# Reading the interface of a minibinder for a DUF302 protein

The target is a DUF302 domain-containing protein from Myxococcota, and the sequence here may be one domain of it. Every structure and binding outcome below comes from computation, not from experiment.

Target sequence: MARTNLRASLDLSYDEALGKIPQLLRDNGFGVLTRIDVDETLRARLGVAFRRYTILGACNPVLAHRALSADPDVGILLPCNVAVYEDDGAGRTVVAIMDPLETLADAEDAALREVAAEARTKLQHFLYCLSTSAAKHAA

Starting design, a 69-residue minibinder: SNSELIEQLIRVFAEELIDHLEENPEVLDFFNGDGDIDGDGEDAEKRWRAFMRANQFLQIIRYLLRRLQ

Folding the sequences together gives this model.
């Protein structure tokens, strides 16, 4: 209730979660195109420690093609960012995703809103599958 | 403080973006409307990935700037 982003807190280690996420995203049509290792970047640039934290840039090419066909300027709002980070409690990992419906909340084009809704549904399914996989490993 | 951390993060990701654009100057063509997103071959996919990476940095910077306000 406290957050508007698509979010899951998993009983998986950070490495286990990162190992599962790319395939589960692909099962829902999202390919990982780019990756930022935030903790490594901060260590390299500032010399500071940071919690393990990665942002994956994921894109569903069918949905992206439909969105770009409706409005080419939407490309500046791609990719979908999937944040993966260690929670302060050892052994848990958080996955948080920017909600496509919030990204396109001001869009006047109904076709863009339909694409955003489909993307959200697929990302919700991804999070459900990921959470189910975590529960099986904990059991 | 939180504001100081956020400002440092903005600087870090702005520097990452600048470095990325220097290494991939063709990305600027997309922002000028001159980008060609031909789906054929490795070069088109590479240009698309480079454009998406630039957007990733921009989205992070924009998010952080909103947190300062």
């Amino acid at each position: 209730m406290a957050r508007t982003n698509l979010r899951a807190s998993l009983d998986l280690s950070y490495d286990e979660a990162l190992g599962k996420i790319p395939q589960l995203l692909r099962d829902n049509g999202f390919g990982v195109l780019t990756r930022i290792d935030v903790d490594e970047t901060l260590r390299a640039r500032l010399g500071v420690a940071f919690r393990r934290y990665t942002i994956l840039g994921a894109c569903n090419p069918v949905l992206a093609h439909r969105a770009l066909s409706a409005d080419p300027d939407v490309g500046i709002l791609l990719p979908c960012n999937v944040a993966v980070y260690e929670d302060d409690g050892a052994g848990r990992t958080v996955v948080a995703i920017m909600d496509p419906l919030e990204t396109l909340a001001d869009a006047e084009d109904a076709a863009l809103r339909e694409v955003a809704a489909e993307a959200r549904t697929k990302l919700q399914h991804f999070l459900y599958c990921l959470s189910t996989s975590a529960a099986k490993h904990a059991a | 403080s939180n504001s100081e951390l956020i400002e440092q993060l903005i600087r870090v990701f702005a520097e990452e973006l600048i470095d990325h654009l220097e290494e991939n100057p063709e990305v600027l063509d997309f922002f000028n409307g001159d980008g060609d997103i031909d789906g054929d071959g490795e070069d088109a996919e590479k240009r698309w990935r480079a454009f998406m990476r630039a957007n990733q940095f921009l989205q992070i910077i924009r998010y952080l700037l909103r947190r300062l306000q």

The binder sits on the target through two helices. On helix 1, L9, V12 and F13 meet a hydrophobic patch formed by the target's V38, L42 and L46, while E15, E16 and D19 form salt bridges with the target's R45. Helix 3, from W48 to I60, lies across the target's strand residues L33 to I36, I55 and N81, and its G75 to P79 stretch. Each new design is made from the best design so far and compared with it.

## Helix 3 and the target's strands

If N55E/Q56M were made in helix 3, would predicted binding suffer? Yes, it would, so the starting design stays. The binder's N55 hydrogen-bonds to the backbone of the target's G75 and L78, whereas glutamate only rests against G75 and I76. The binder's Q56 bonds to the target's T34, N81 and I55 backbone, and methionine trades those bonds for nonpolar contact. The lost bonds may explain the drop, but this pair cannot show which mutation is responsible.

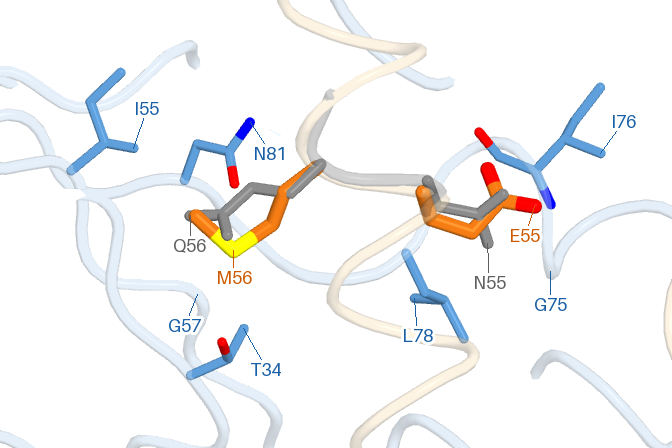
N55E/Q56M near the target's T34, I55, G75, L78 and N81, with old side chains gray, new ones orange and target residues blue. Here and below, any dashes link polar atoms that lie close in one sampled model; the discussion ignores those that don't recur across predictions.

For predicted binding, is R53K in helix 3 an upgrade or a downgrade? Neither; it is a sideways move and is not kept. Lysine gives up arginine's hydrogen bond to the target's T34, but still leans on T34, bonds to the R35 backbone and adds contact with I36. Either long, basic side chain seems able to serve here.

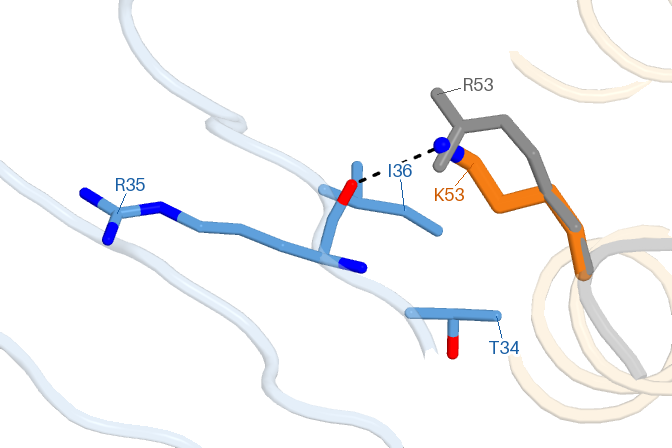
R53K beside the target's T34, R35 and I36.

## Helix 1 and the hydrophobic contacts of helix 3

Could E15T/I60K cost the binder some of its modelled grip? Yes, the grip loosens sharply, and no reliable bound arrangement emerges. In helix 1, threonine cannot reproduce E15's salt bridge to the target's R45. In helix 3, lysine brings a charge to where I60 meets the target's I55. Burying a charge is costly, which makes I60K a plausible cause, though it is not tested alone.

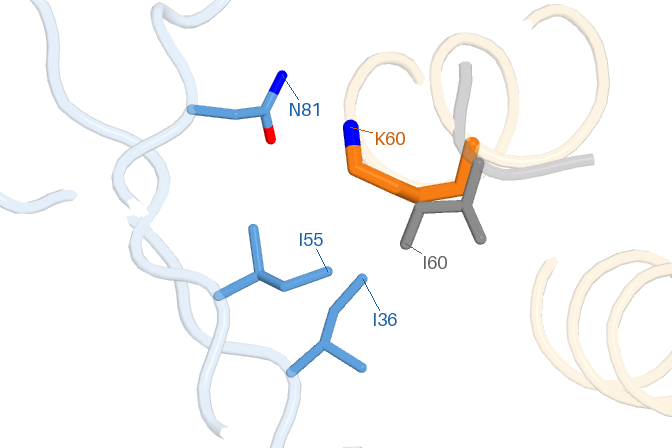
I60K with the target's I36, I55 and N81.

Would V12R/F13P in helix 1 hurt predicted binding? Yes, severely, leaving the binder's placement uncertain. V12 normally nestles among the target's L42, R45 and L46, and F13 covers the target's V38. Arginine brings bulk and positive charge next to R45, while proline removes the aromatic ring and tends to break a helix. Either could be enough.

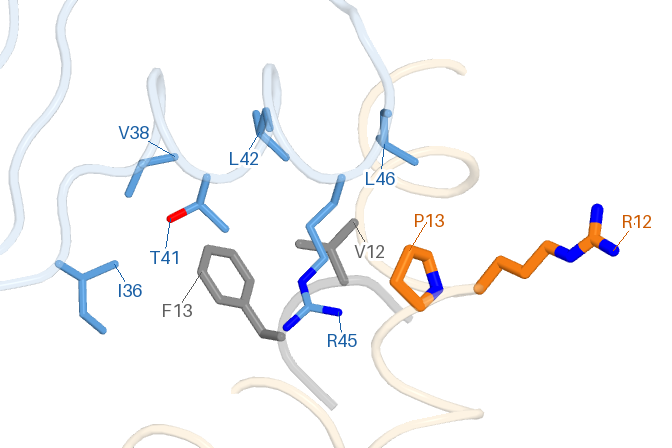
V12R/F13P laid onto the earlier design's pose, near the target's V38, L42, R45 and L46.

Does E15Q in helix 1 count as a computed upgrade or downgrade? Neither, and the starting design remains. Glutamine loses the salt bridge but still lies against the target's R45. The binder's E16 and D19 remain to complement that arginine, which probably makes the charge at position 15 dispensable.

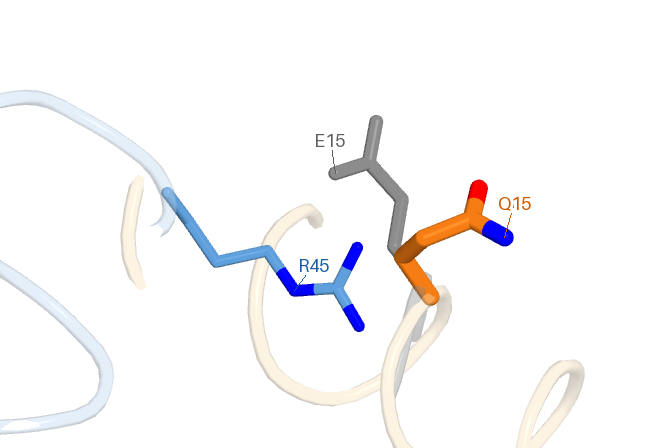
E15Q next to the target's R45.

Might Q8E/E16P in helix 1 loosen the predicted grip? Yes, drastically, with no dependable pose. The binder's Q8 only grazes the target's L46, but E16 lies against the target's T41 and R45 and pairs with the arginine's charge. Proline removes that charge and lacks the backbone NH a helix needs, so it is the likelier culprit in this pair.

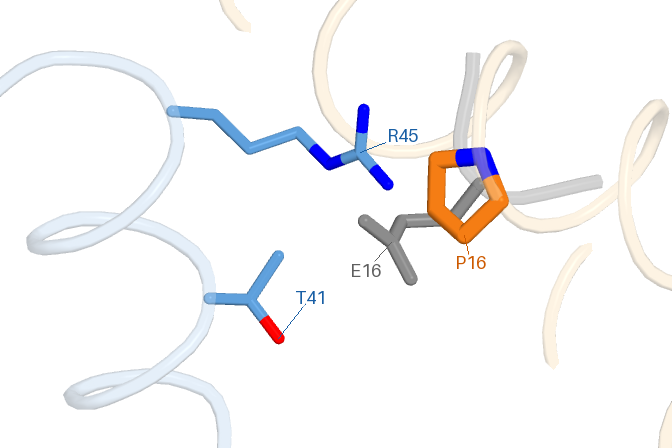
E16P beside the target's T41 and R45.

If D19S were made in helix 1, would modelled binding suffer? No, it would hold steady, and the mutation is not adopted. Serine replaces the salt bridge to the target's R45 with a hydrogen bond, although the binder's E16 loses some contact with that arginine. A neutral polar partner appears sufficient here.

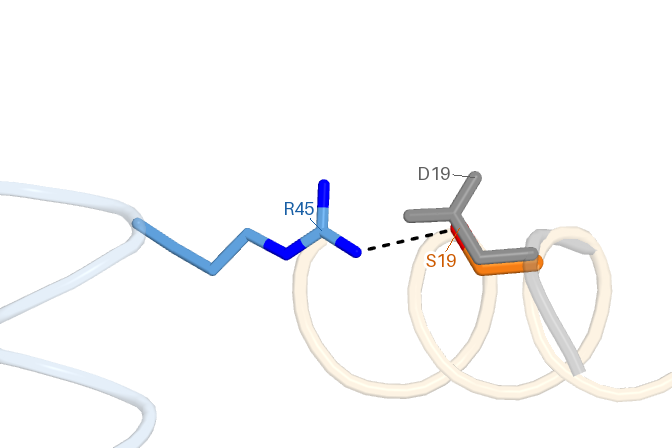
D19S next to the target's R45.

Is E16D/M52D a step up or down for predicted binding? A long step down, with no trustworthy pose. Aspartate keeps the charge at position 16 but shortens its reach toward the target's R45. In helix 3, M52 fits against the target's L33, L78 and P79, a greasy site poorly suited to a short, charged side chain. That mismatch may dominate, but the two effects cannot be separated.

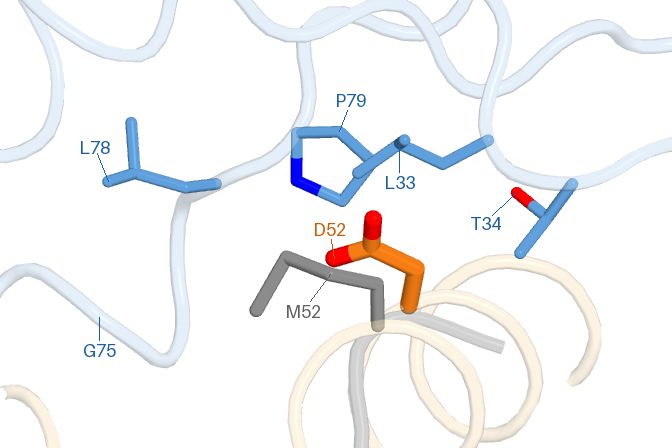
M52D among the target's L33, T34, G75, L78 and P79.

## The edges of the interface

Could L5W/D34K cost the binder some of its computed grip? No, the grip tightens, and this becomes the best design so far. L5, near the start of helix 1, has no steady target contact, but the larger tryptophan reaches the target's L42, L46 and F50. Binder position 34, in a loop, makes no lasting contact before or after. The extended hydrophobic patch is the likely source of the gain, although an effect of D34K cannot be excluded. Both mutations carry forward.

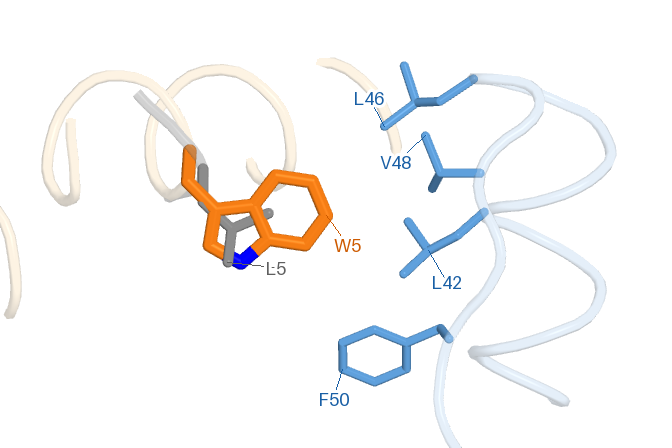
L5W with the target's L42, L46, V48 and F50.

Would predicted binding suffer with R53K/F57Y in helix 3? No, it would stay level, and the pair is not kept. Lysine again loses the bond to the target's T34 while holding the R35 backbone. Tyrosine covers the target's I36 as phenylalanine does, suggesting that this site has room for a hydroxyl but little use for it.

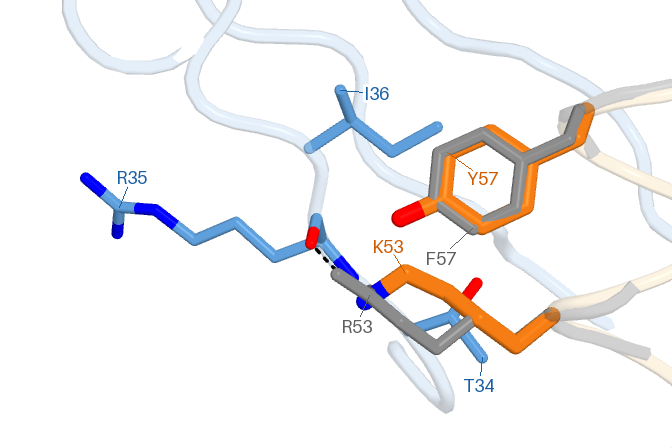
R53K/F57Y beside the target's T34, R35 and I36.

For modelled binding, is R62M in helix 3 an upgrade or a downgrade? A sideways move, which is set aside. The binder's R62 only brushes the target's L77, and methionine finds no steady partner. A hydrophobic side chain presumably adds little unless it reaches a surface to cover.

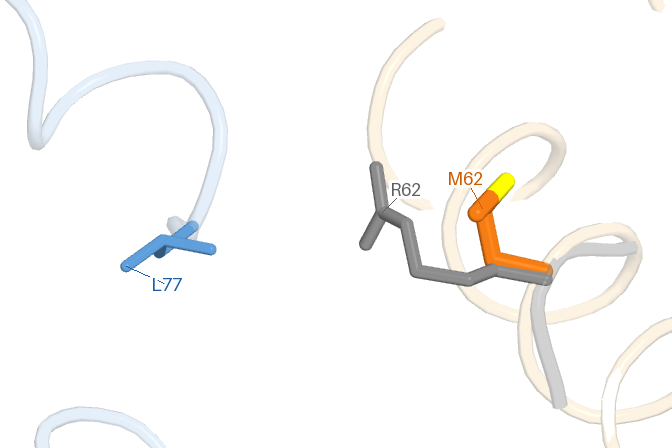
R62M near the target's L77.

## The inward faces of helices 1 and 3

Could F13Y/R49Q weaken the predicted grip? Yes, it loosens greatly. In helix 1, F13 rests on the target's V38, whereas tyrosine contacts T41 instead. In helix 3, glutamine keeps R49's contact with the target's L33. The added hydroxyl may fit poorly by V38 and displace the ring, but these modest contact changes do not fully explain so large a drop, and neither mutation is isolated.

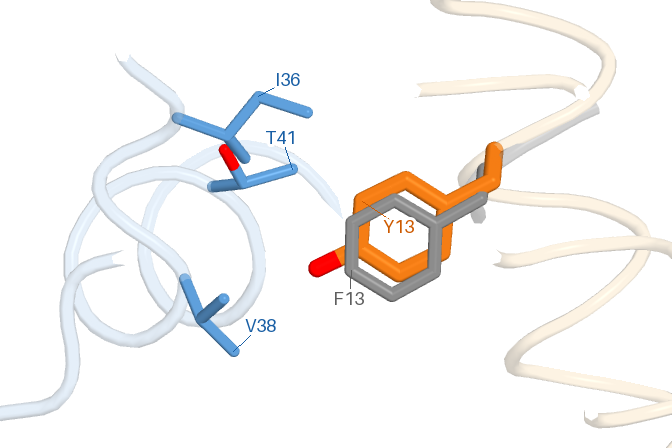
F13Y with the target's I36, V38 and T41.

If E15Y/Q59L were made, would computed binding suffer? No, it would hold, leaving the best design so far unchanged. Tyrosine in helix 1 drops the salt bridge and scarcely meets the target's R45. In helix 3, Q59 hydrogen-bonds to the target's N81 and the backbone of L78 and P79, while leucine settles against L77. Nonpolar contact may make up for the lost bonds.

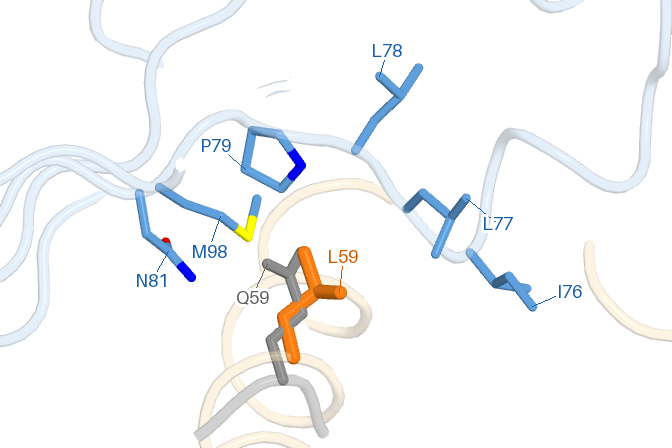
Q59L near the target's L77, L78, P79 and N81.

Is Q56M/F57L in helix 3 a predicted upgrade or downgrade? Neither, so it is not carried forward. Methionine sheds Q56's hydrogen bonds but spreads across the target's I36, I55, L56, G57 and P79. Leucine maintains F57's contact with the target's I36. Since Q56M is tolerated here, suspicion for the earlier N55E/Q56M loss shifts toward N55E, though the surrounding sequences differ.

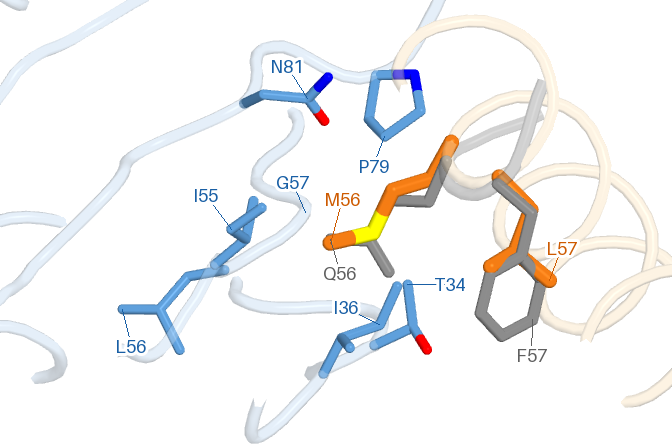
Q56M/F57L with the target's I36, I55, L56, G57 and P79.

## Helix 3 around the target's N81 and L33

Could Q56T cost the binder some of its modelled grip? No, the grip tightens, making this the best design so far, with Q56T joining L5W/D34K. Threonine gives up glutamine's bonds to the target's T34 and I55 backbone, but keeps the bond to N81 and sits against I36 and N81. With no other mutation involved, the gain belongs to Q56T. A compact, branched side chain may simply fit this spot better than a long, flexible one.

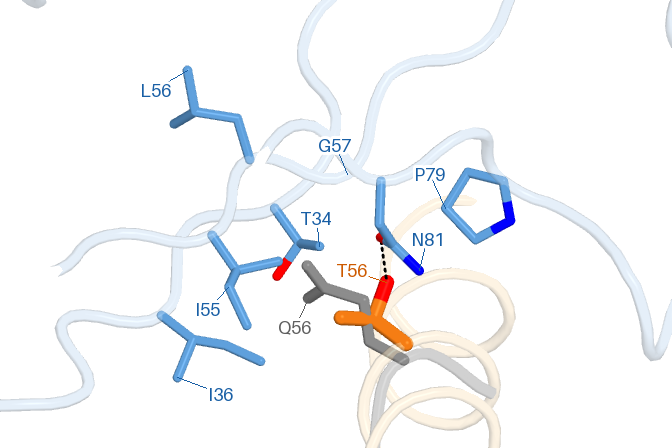
Q56T among the target's T34, I36, I55, P79 and N81.

Would E16A/Q59K harm predicted binding? Yes, binding would suffer, and the pair is dropped. Alanine in helix 1 loses E16's salt bridge to the target's R45 and its contact with T41, and the binder's E15 loses its salt bridge too. Lysine in helix 3 still bonds to the target's backbone, at L77 and P79, but no longer to N81. Since Q59L gives up that bond without evident harm, the weakened hold on R45 is the likelier cause, though lysine's charge could contribute.

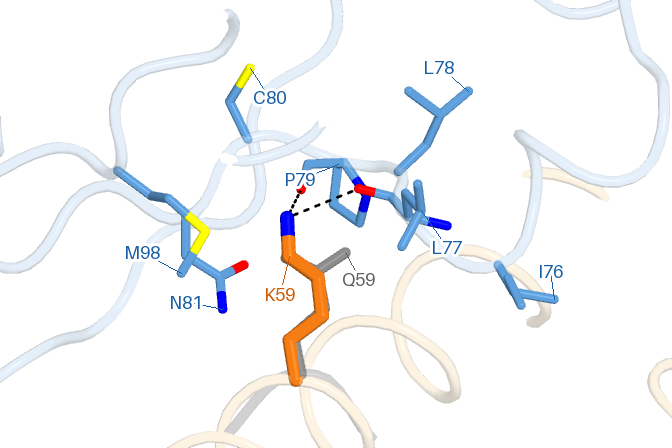
Q59K near the target's L77, L78, P79 and N81.

For computed binding, is R49V/M52E in helix 3 an upgrade or a downgrade? A downgrade, and it is discarded. In the best design so far, R49 bonds to the target's V32 backbone and lies along L33; valine loses the bond and hardly reaches L33. Glutamate keeps M52's contacts with the target's L33 and P79 but loses L78. As with M52D, an acid seems ill suited to this site, although R49V may share the blame.

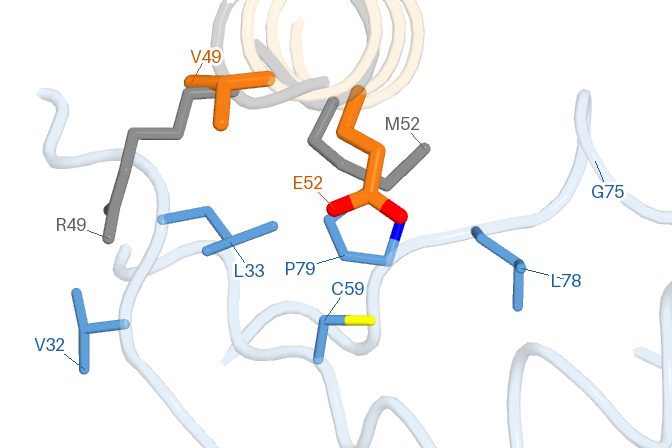
R49V/M52E with the target's V32, L33, L78 and P79.

Might A44S/T56V in helix 3 loosen the predicted grip? No, the grip stays as before, and neither mutation is kept. Binder position 44 has no steady target contact either way. Valine, shaped much like threonine, loses the hydrogen bond to the target's N81 but touches I36, P79 and N81. This suggests that shape matters more than the hydroxyl at position 56.

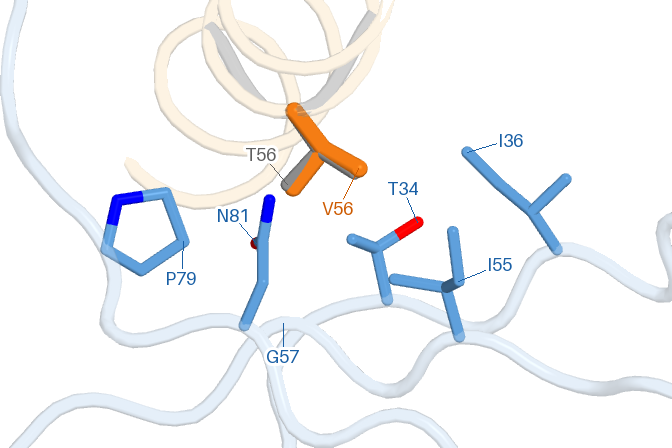
T56V beside the target's I36, P79 and N81.

If F31Y/Q59L were made, would modelled binding suffer? No, it would hold steady, and the best design so far stands. F31 in helix 2 has no lasting target contact, and tyrosine only skims the target's I76. Leucine again exchanges Q59's hydrogen bonds for contact with the target's L77, apparently an even trade. The binder's Y63 and R67 also reach the target's M1, with no net predicted benefit.

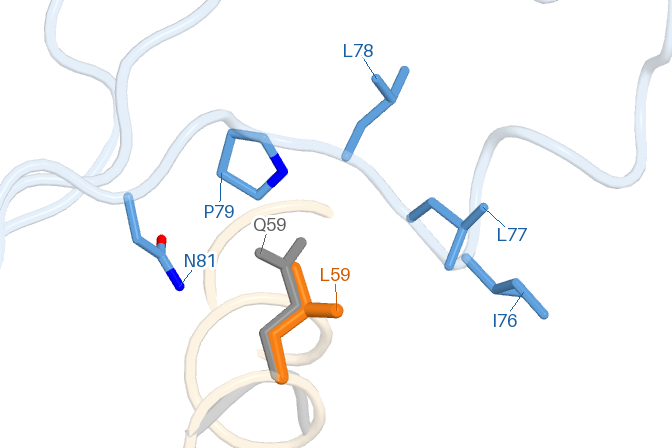
Q59L with the target's I76, L77, L78, P79 and N81.

## The whole interface

The best design overall carries L5W/D34K/Q56T. It is predicted to bind far better than the starting design, and its interface is modelled with confidence.

Final sequence: SNSEWIEQLIRVFAEELIDHLEENPEVLDFFNGKGDIDGDGEDAEKRWRAFMRANTFLQIIRYLLRRLQ

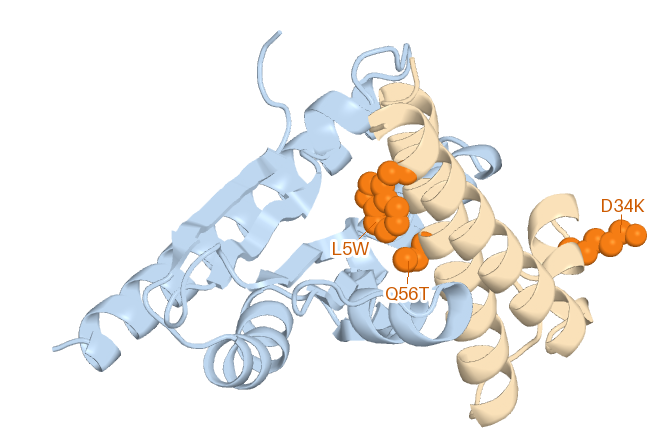
The final complex, with the target pale blue, the binder pale orange and side chains that differ from the start as orange spheres.

On helix 1, the predictions favor hydrophobic cover for the target's V38, L42, L46 and F50, supplied by the binder's W5, L9, V12 and F13. The target's R45 is best met by keeping glutamate at binder position 16, while 15 and 19 can each go neutral.

On helix 3, they favor a small, branched threonine or valine at 56, against the target's I36 and N81. They also support keeping M52 and I60 hydrophobic, N55 for its bonds to the target's backbone, and R49 along the target's L33. Position 53 accepts arginine or lysine, 57 phenylalanine, tyrosine or leucine, and 59 glutamine or leucine.

The changes to avoid are proline within helix 1, tyrosine at 13, acids at 52 or 55, and positive charges at 12 or 60. Each of these warnings comes from paired mutations, so the predictions disfavor those combinations more firmly than any single substitution.